# Tuning a minibinder against a Citrobacter endodeoxyribonuclease, one mutant at a time

The target is a putative endodeoxyribonuclease from Citrobacter sp. Ca226, or possibly one domain of it: MTEDKRGATVYRVVPVPKPRQTQRDRWAKRPIVLRYRAYRDTIEALKIQIPDGGAWIIFIVPMPASWSGKKKERHDGKPHQQRPDLDNYLKGFLDAIRRIDDSRVWDIHPTKLWGHKGQIIIYRDKNK

The starting design is a 93-residue minibinder: GKKLNMSKELMLRFARKMFKIYPDFDAEEMYSYAEKYKKDMIEIYKDFLVDEGEAKEEDVKKIEVSEEEIELFIKLLKEAFKEVVEELKKEDQ

Folding the sequences together gives this model.
């Protein structure tokens, strides 16, 4: 965990979406579940807390190793506009932090972007 | 008994299918999870072999994988991931 110059908290964890029942190969379902379980364990251990409102949660999804350097340059920092869906990333993250009173959360601003390394960046409140 | 088939051809085929299923996955992340969950990755590979018709379910259940074989499997899997990434880069050109 590190904090950037603007007071954001940066967690060096690859974002993982909550799994959905769309995978056809039975062998492939286990790697998806394994990845998600490892992610939940990692996030839970970080003891991340978010306020009831105003949190901006940025999922930095790592660009595939198979992309050329030129393709990576074009996408770095840009919106991630493909599967998995943003709501699955948010649901997976919220499930993983295991907040005691989730019903009190009234306002969240989720974003997913491409980047070189997986990260979760949280801005809570610029005045605190 | 029987030993787990870790031929280069099968390892590459397994790795290619993993990238096809997860086209936006970081290969280094998958490698890290394989290191952490070595035994689970072997069980996934056994299921892959059965699904691909390369082994019978009854036969893979009888395979006891030694610690040495686990380490060899993970080494070969990492090599296969690396080779597939290079293949995909050439296709992207």
């Amino acid at each position: 965990m590190t904090e950037d110059k603007r007071g954001a908290t940066v967690y060096r964890v690859v974002p993982v979406p909550k799994p959905r029942q769309t995978q056809r190969d039975r062998w492939a379902k286990r790697p998806i579940v394994l990845r998600y379980r490892a992610y939940r364990d990692t996030i839970e251990a970080l003891k991340i807390q978010i306020p009831d409102g105003g949190a901006w949660i940025i999922f930095i999804v790592p660009m595939p190793a198979s992309w050329s350097g030129k393709k990576k340059e074009r996408h770095d920092g840009k919106p991630h506009q493909q599967r998995p869906d943003l709501d699955n990333y948010l649901k997976g993250f919220l499930d993983a932090i295991r907040r005691i009173d989730d019903s009190r959360v009234w306002d969240i601003h989720p974003t997913k972007l491409w980047g070189h390394k997986g990260q979760i960046i949280i801005y809570r409140d610029k005045n605190k | 008994g029987k030993k787990l088939n870790m031929s280069k051809e099968l390892m590459l085929r397994f790795a290619r299918k993993m990238f096809k299923i997860y086209p936006d996955f970081d290969a280094e992340e998958m490698y890290s999870y394989a290191e952490k969950y070595k035994k689970d990755m072997i069980e996934i590979y056994k299921d892959f072999l059965v699904d691909e018709g390369e082994a019978k379910e009854e036969d893979v259940k009888k395979i006891e994988v030694s610690e040495e074989e686990i380490e060899l499997f993970i080494k070969l899997l990492k090599e296969a991931f690396k080779e597939v990434v290079e293949e995909l880069k050439k296709e992207d050109q």

The site centers on a helical stretch of the target, where W27, A28, P31, I32, L34 and A38 offer nonpolar surface among several arginines. The binder meets it with helices 1 to 3 and their connecting loops, while helix 5 reaches the target's loop around A65, S66 and S68.

All structures and binding changes here are computed, and none has been confirmed by measurement. Every substitution is in the binder, and each mutant is compared with the template, the best design so far.

## I21->K and Y33->D

When you put I21->K and Y33->D into the binder, predicted affinity roughly holds. In helix 1, I21 lies against the target's W27 and A28; the lysine keeps A28 and forms a salt bridge with the target's D25. In helix 2, Y33 rests on the target's R35 and A38, whereas the aspartate only grazes A38. A new charge pair may offset lost packing, but the two effects can't be separated. The template stays.

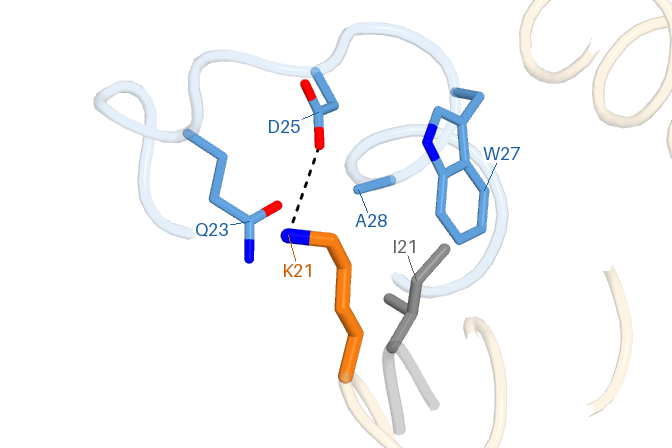
I21->K near the target's D25, W27 and A28, with the old side chain gray, the new one orange and target residues blue. Throughout, dashed lines are the polar contacts of just the one model drawn; only those that persist from model to model count as bonds in the text.

## M18->Y

The predicted effect of M18->Y on binding is unfavorable. M18, in helix 1, touches the target's W27, and with tyrosine there the binder has no reliable modelled pose. A rigid, bulky ring may not fit where methionine does. We keep methionine.

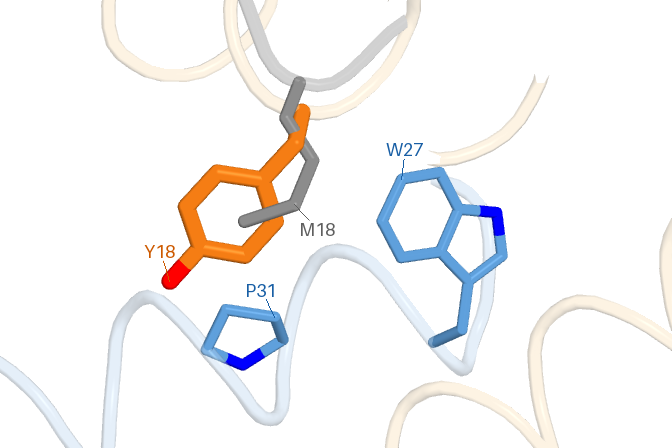
M18->Y with the target's W27 and P31.

## E29->T and Y33->F

The computed outcome of E29->T with Y33->F is a gain in binding. Both sit in helix 2. E29 touches the target's V14, while threonine makes no lasting contact. Without its hydroxyl, the ring at 33 shifts from the target's R35 and A38 to L34 and R35.

Phenylalanine is a natural partner for leucine, but either substitution could account for the gain. Both go into the template.

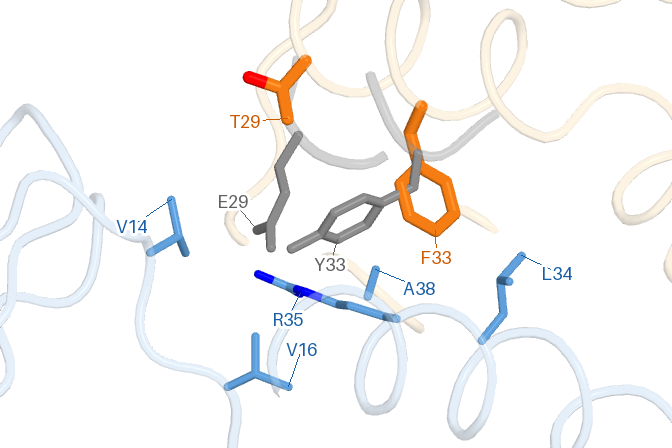
E29->T and Y33->F near the target's V14, L34, R35 and A38.

## D40->L

With D40->L in the binder, predicted affinity falls. D40, in helix 3, sits against the target's L34, so leucine might seem a good match, yet the mutant can't be placed with confidence. Perhaps the negative charge matters among the nearby target arginines. The aspartate stays.

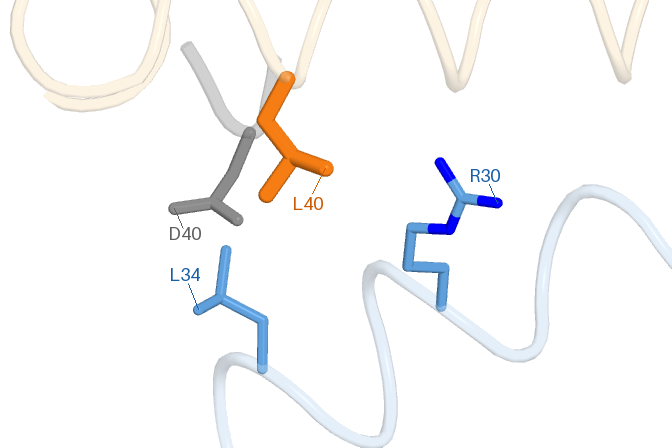
D40->L beside the target's R30 and L34.

## Y37->I and K89->Y

Together, Y37->I and K89->Y have an unfavorable predicted effect. The loop residue Y37 covers the target's L34 and A38, but isoleucine only brushes L34, and the binder's F33 loses L34 too. In helix 5, K89 hardly reaches the target's A65, while tyrosine settles against S68.

New binder salt bridges to the target's R26 don't rescue the pair. Thinner packing on L34 is a plausible cause, though this mutant can't isolate it. Neither substitution is kept.

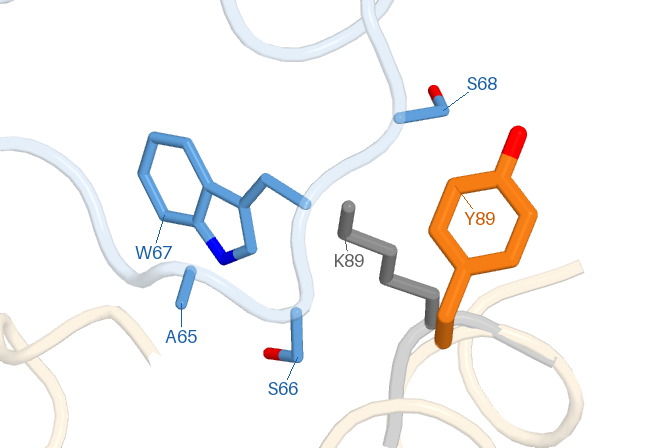
K89->Y beside the target's A65, S66, W67 and S68.

## K17->L

The outcome of K17->L is a predicted loss of binding. K17, in helix 1, lies along the target's W27, and the leucine version yields no dependable pose. Lysine can lay its long chain on an aromatic ring while its charge stays in water, which leucine can't imitate. That may be the difference, and K17 remains.

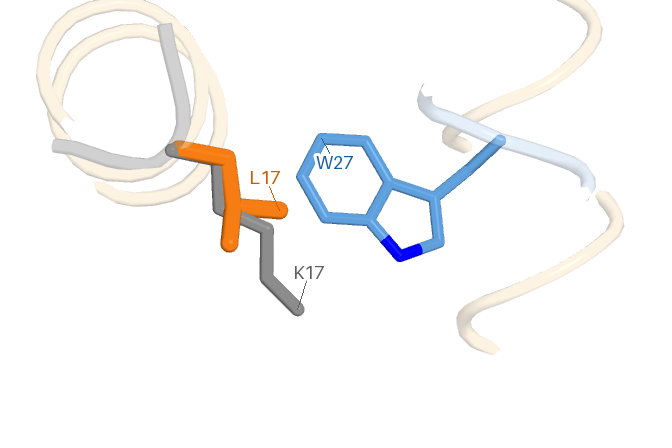
K17->L next to the target's W27.

## D24->V

Put D24->V into the binder and predicted affinity drops sharply. In the current template, this loop aspartate forms a salt bridge with the target's R35 and touches P62. Valine can't pair with arginine, and the model finds no convincing placement for the mutant. The template is unchanged.

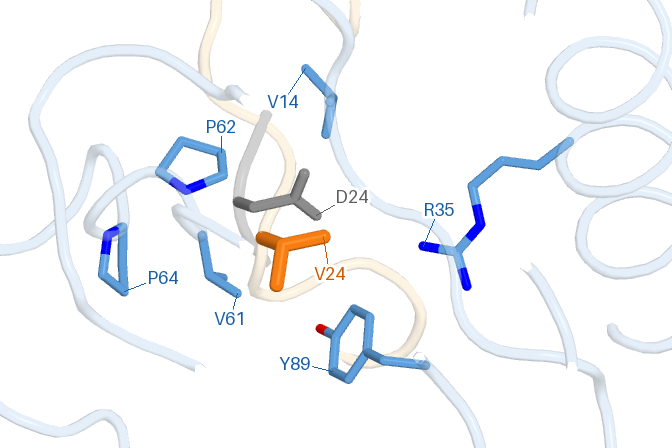
D24->V among the target's V14, R35, P62 and P64.

## M41->F

The computed effect of M41->F is strongly favorable. M41, in helix 3, has no consistent contact with the target, but phenylalanine reaches L34, joining the binder's F33 and Y37 there. The binder's I21 also picks up the target's P31. The ring probably completes a hydrophobic enclosure around the target's leucine. F41 joins the template.

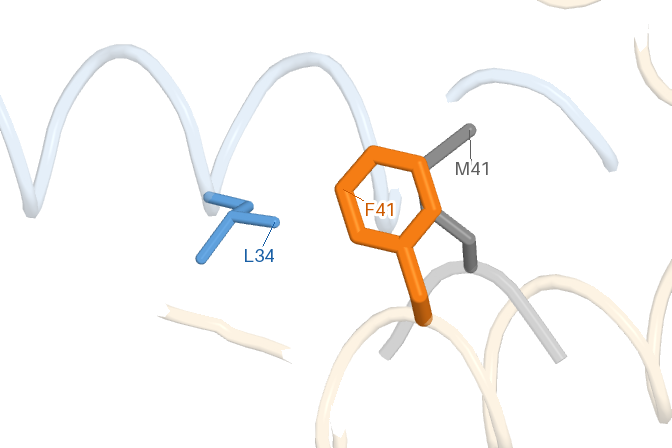
M41->F with the target's L34.

## I21->V

The predicted outcome of I21->V is no real change in binding. I21 now touches the target's W27, A28 and P31, and valine, one carbon smaller, gives up only A28. That contact appears dispensable. With nothing gained, the template keeps isoleucine.

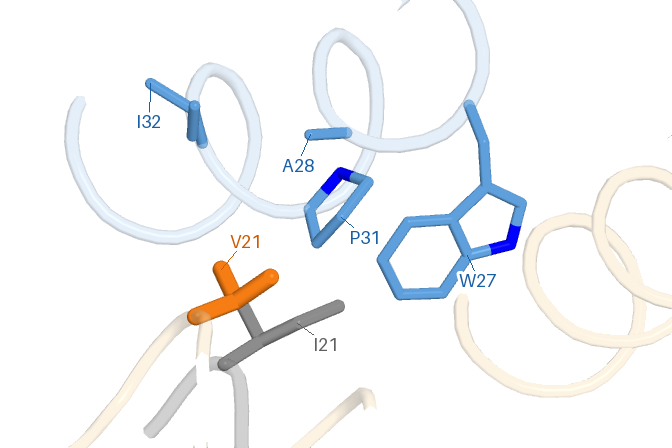
I21->V near the target's W27, A28, P31 and I32.

## D24->K

When D24->K goes in, predicted affinity falls steeply. The aspartate's salt bridge to the target's R35 becomes impossible, and no trustworthy pose emerges. Lysine could repel R35, but neutral valine is also very costly here, so losing the carboxylate is the simpler explanation for both. D24 stays.

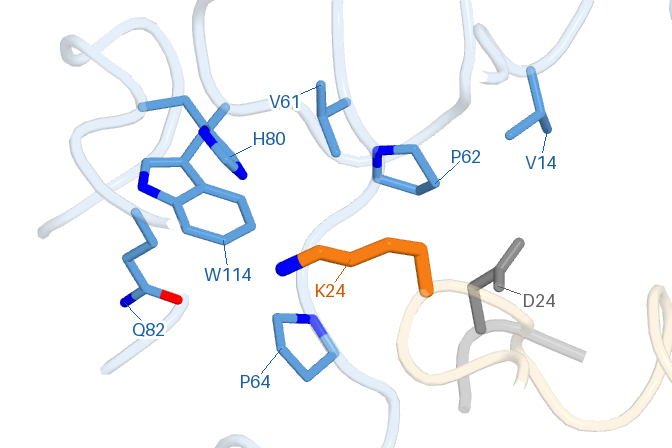
D24->K near the target's V14, P62, P64 and H80.

## Y37->I

On its own, Y37->I has a strongly unfavorable predicted effect. Once again, a ring covering the target's L34 and A38 gives way to a side chain that scarcely reaches L34. The binder's F33 loses L34, and its D40 loses a salt bridge to the target's R37.

A few new contacts around the target's W27 and I32 don't compensate. Tyrosine's reach seems to matter more than hydrophobicity alone, and we keep it.

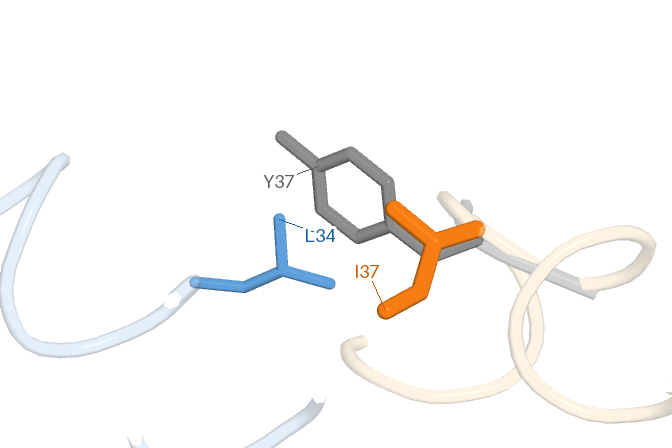
Y37->I by the target's L34, with the old binder laid onto the new pose.

## M18->L

The outcome of M18->L is a large predicted gain in binding. In this template M18 only skims the target's W27 and P31, while leucine sits properly against W27. Binder neighbors gain contacts too: F14 with the target's W27, F19 with S66 and I21 with I32.

Given the earlier tyrosine result, this position seems to suit a compact aliphatic side chain, perhaps because it lets helix 1 seat more closely. L18 is carried forward.

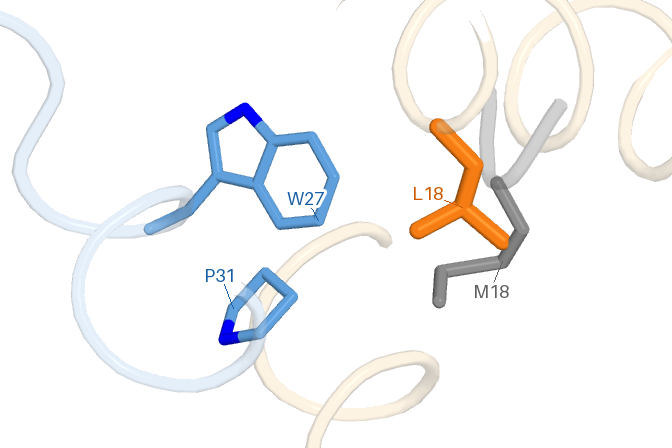
M18->L against the target's W27 and P31.

## I44->V

With I44->V in place, predicted affinity holds about level. I44, in helix 3, touches the target's W27, R30 and P31, and valine retains all of them. The binder's D40 gains a salt bridge to R30, while its L18 slips from W27 to P31 and its F41 loses L34. These shifts seem to balance, and I44 stays.

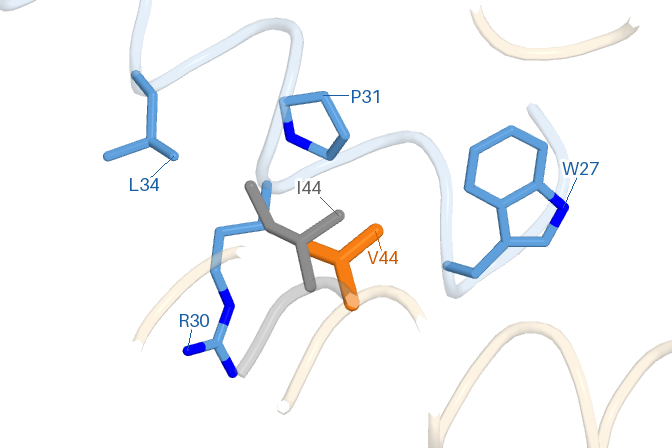
I44->V among the target's W27, R30, P31 and L34.

## I44->E

The predicted effect of I44->E is strongly unfavorable. Glutamate forms a salt bridge with the target's R30 and still touches P31, but it loses W27, as do the binder's F14 and L18. Since valine is tolerated, the likely problem is a charge where nonpolar packing belongs. The template keeps isoleucine.

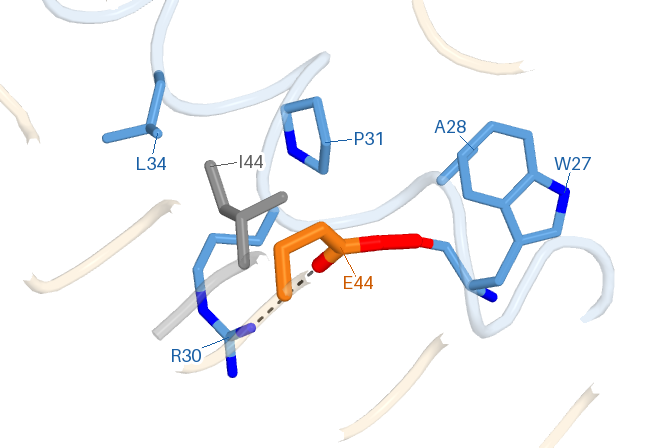
I44->E among the target's W27, R30, P31 and L34.

## I21->P

The computed outcome of I21->P is a large loss of binding. I21 spans the target's W27, A28, P31 and I32, and proline retains only I32. The binder's P23 also loses its backbone hydrogen bond to the target's A65.

Valine, and lysine in a double mutant, were tolerated here, which points to the backbone. Proline lacks an amide hydrogen and may distort the end of helix 1 and the following loop. It is not kept.

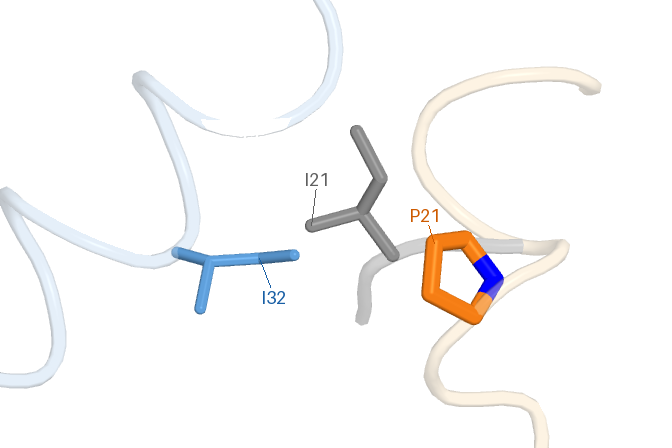
I21->P by the target's I32, with the old binder laid onto the new pose.

## L88->R

When you put L88->R into the binder, predicted affinity falls sharply. L88, in helix 5, makes only glancing contact with the target's S66, and arginine has no stable target partner. So small a local change doesn't explain the result. Farther off, the binder's L18, F19 and I21 lose contacts with the target's W27, S66 and I32, respectively, so L88 may help hold the binder's helices in position. The leucine stays.

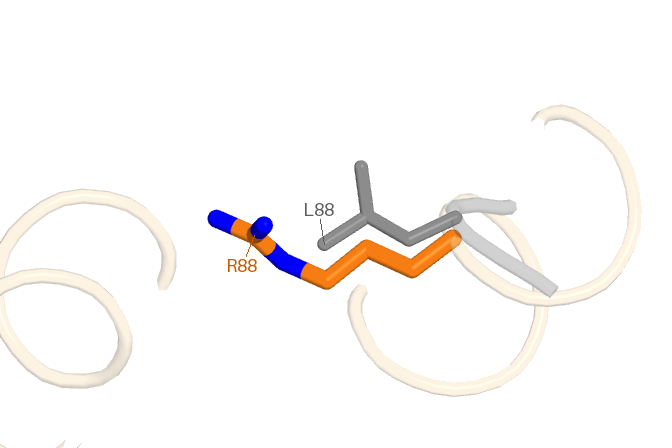
L88->R, with the old binder laid onto the new pose and no target residue close enough to draw.

## The final design

The best design carries M18->L, E29->T, Y33->F and M41->F. It is predicted to bind far better than the start, and its interface is modelled with confidence.

Its sequence is: GKKLNMSKELMLRFARKLFKIYPDFDAETMYSFAEKYKKDFIEIYKDFLVDEGEAKEEDVKKIEVSEEEIELFIKLLKEAFKEVVEELKKEDQ

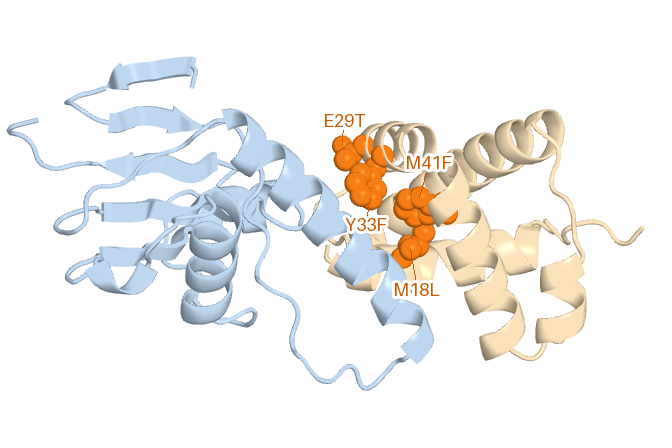
The whole final complex, with the target pale blue, the binder pale orange and side chains that differ from the start as orange spheres.

## What this target wants

The predictions favor close nonpolar packing around the target's W27 and L34. On the W27 side, they favor leucine over methionine or tyrosine at binder position 18, isoleucine or valine at 21 and 44, and lysine over leucine at 17. The binder's F14 and F48 also touch W27, though neither was varied.

Around the target's L34, the models favor aromatic rings at binder positions 33, 37 and 41. The evidence is direct for Y37 and F41, while F33 only ever arrived alongside T29.

Beside these patches, the predictions favor aspartates facing the target's arginines: the binder's D24 with R35, and its D40 with R37 in the final model. They argue against removing those acids, shrinking Y37 to isoleucine, or placing glutamate at 44, proline at 21 or arginine at 88. A new salt bridge is not expected to pay for itself if it costs the packing around W27.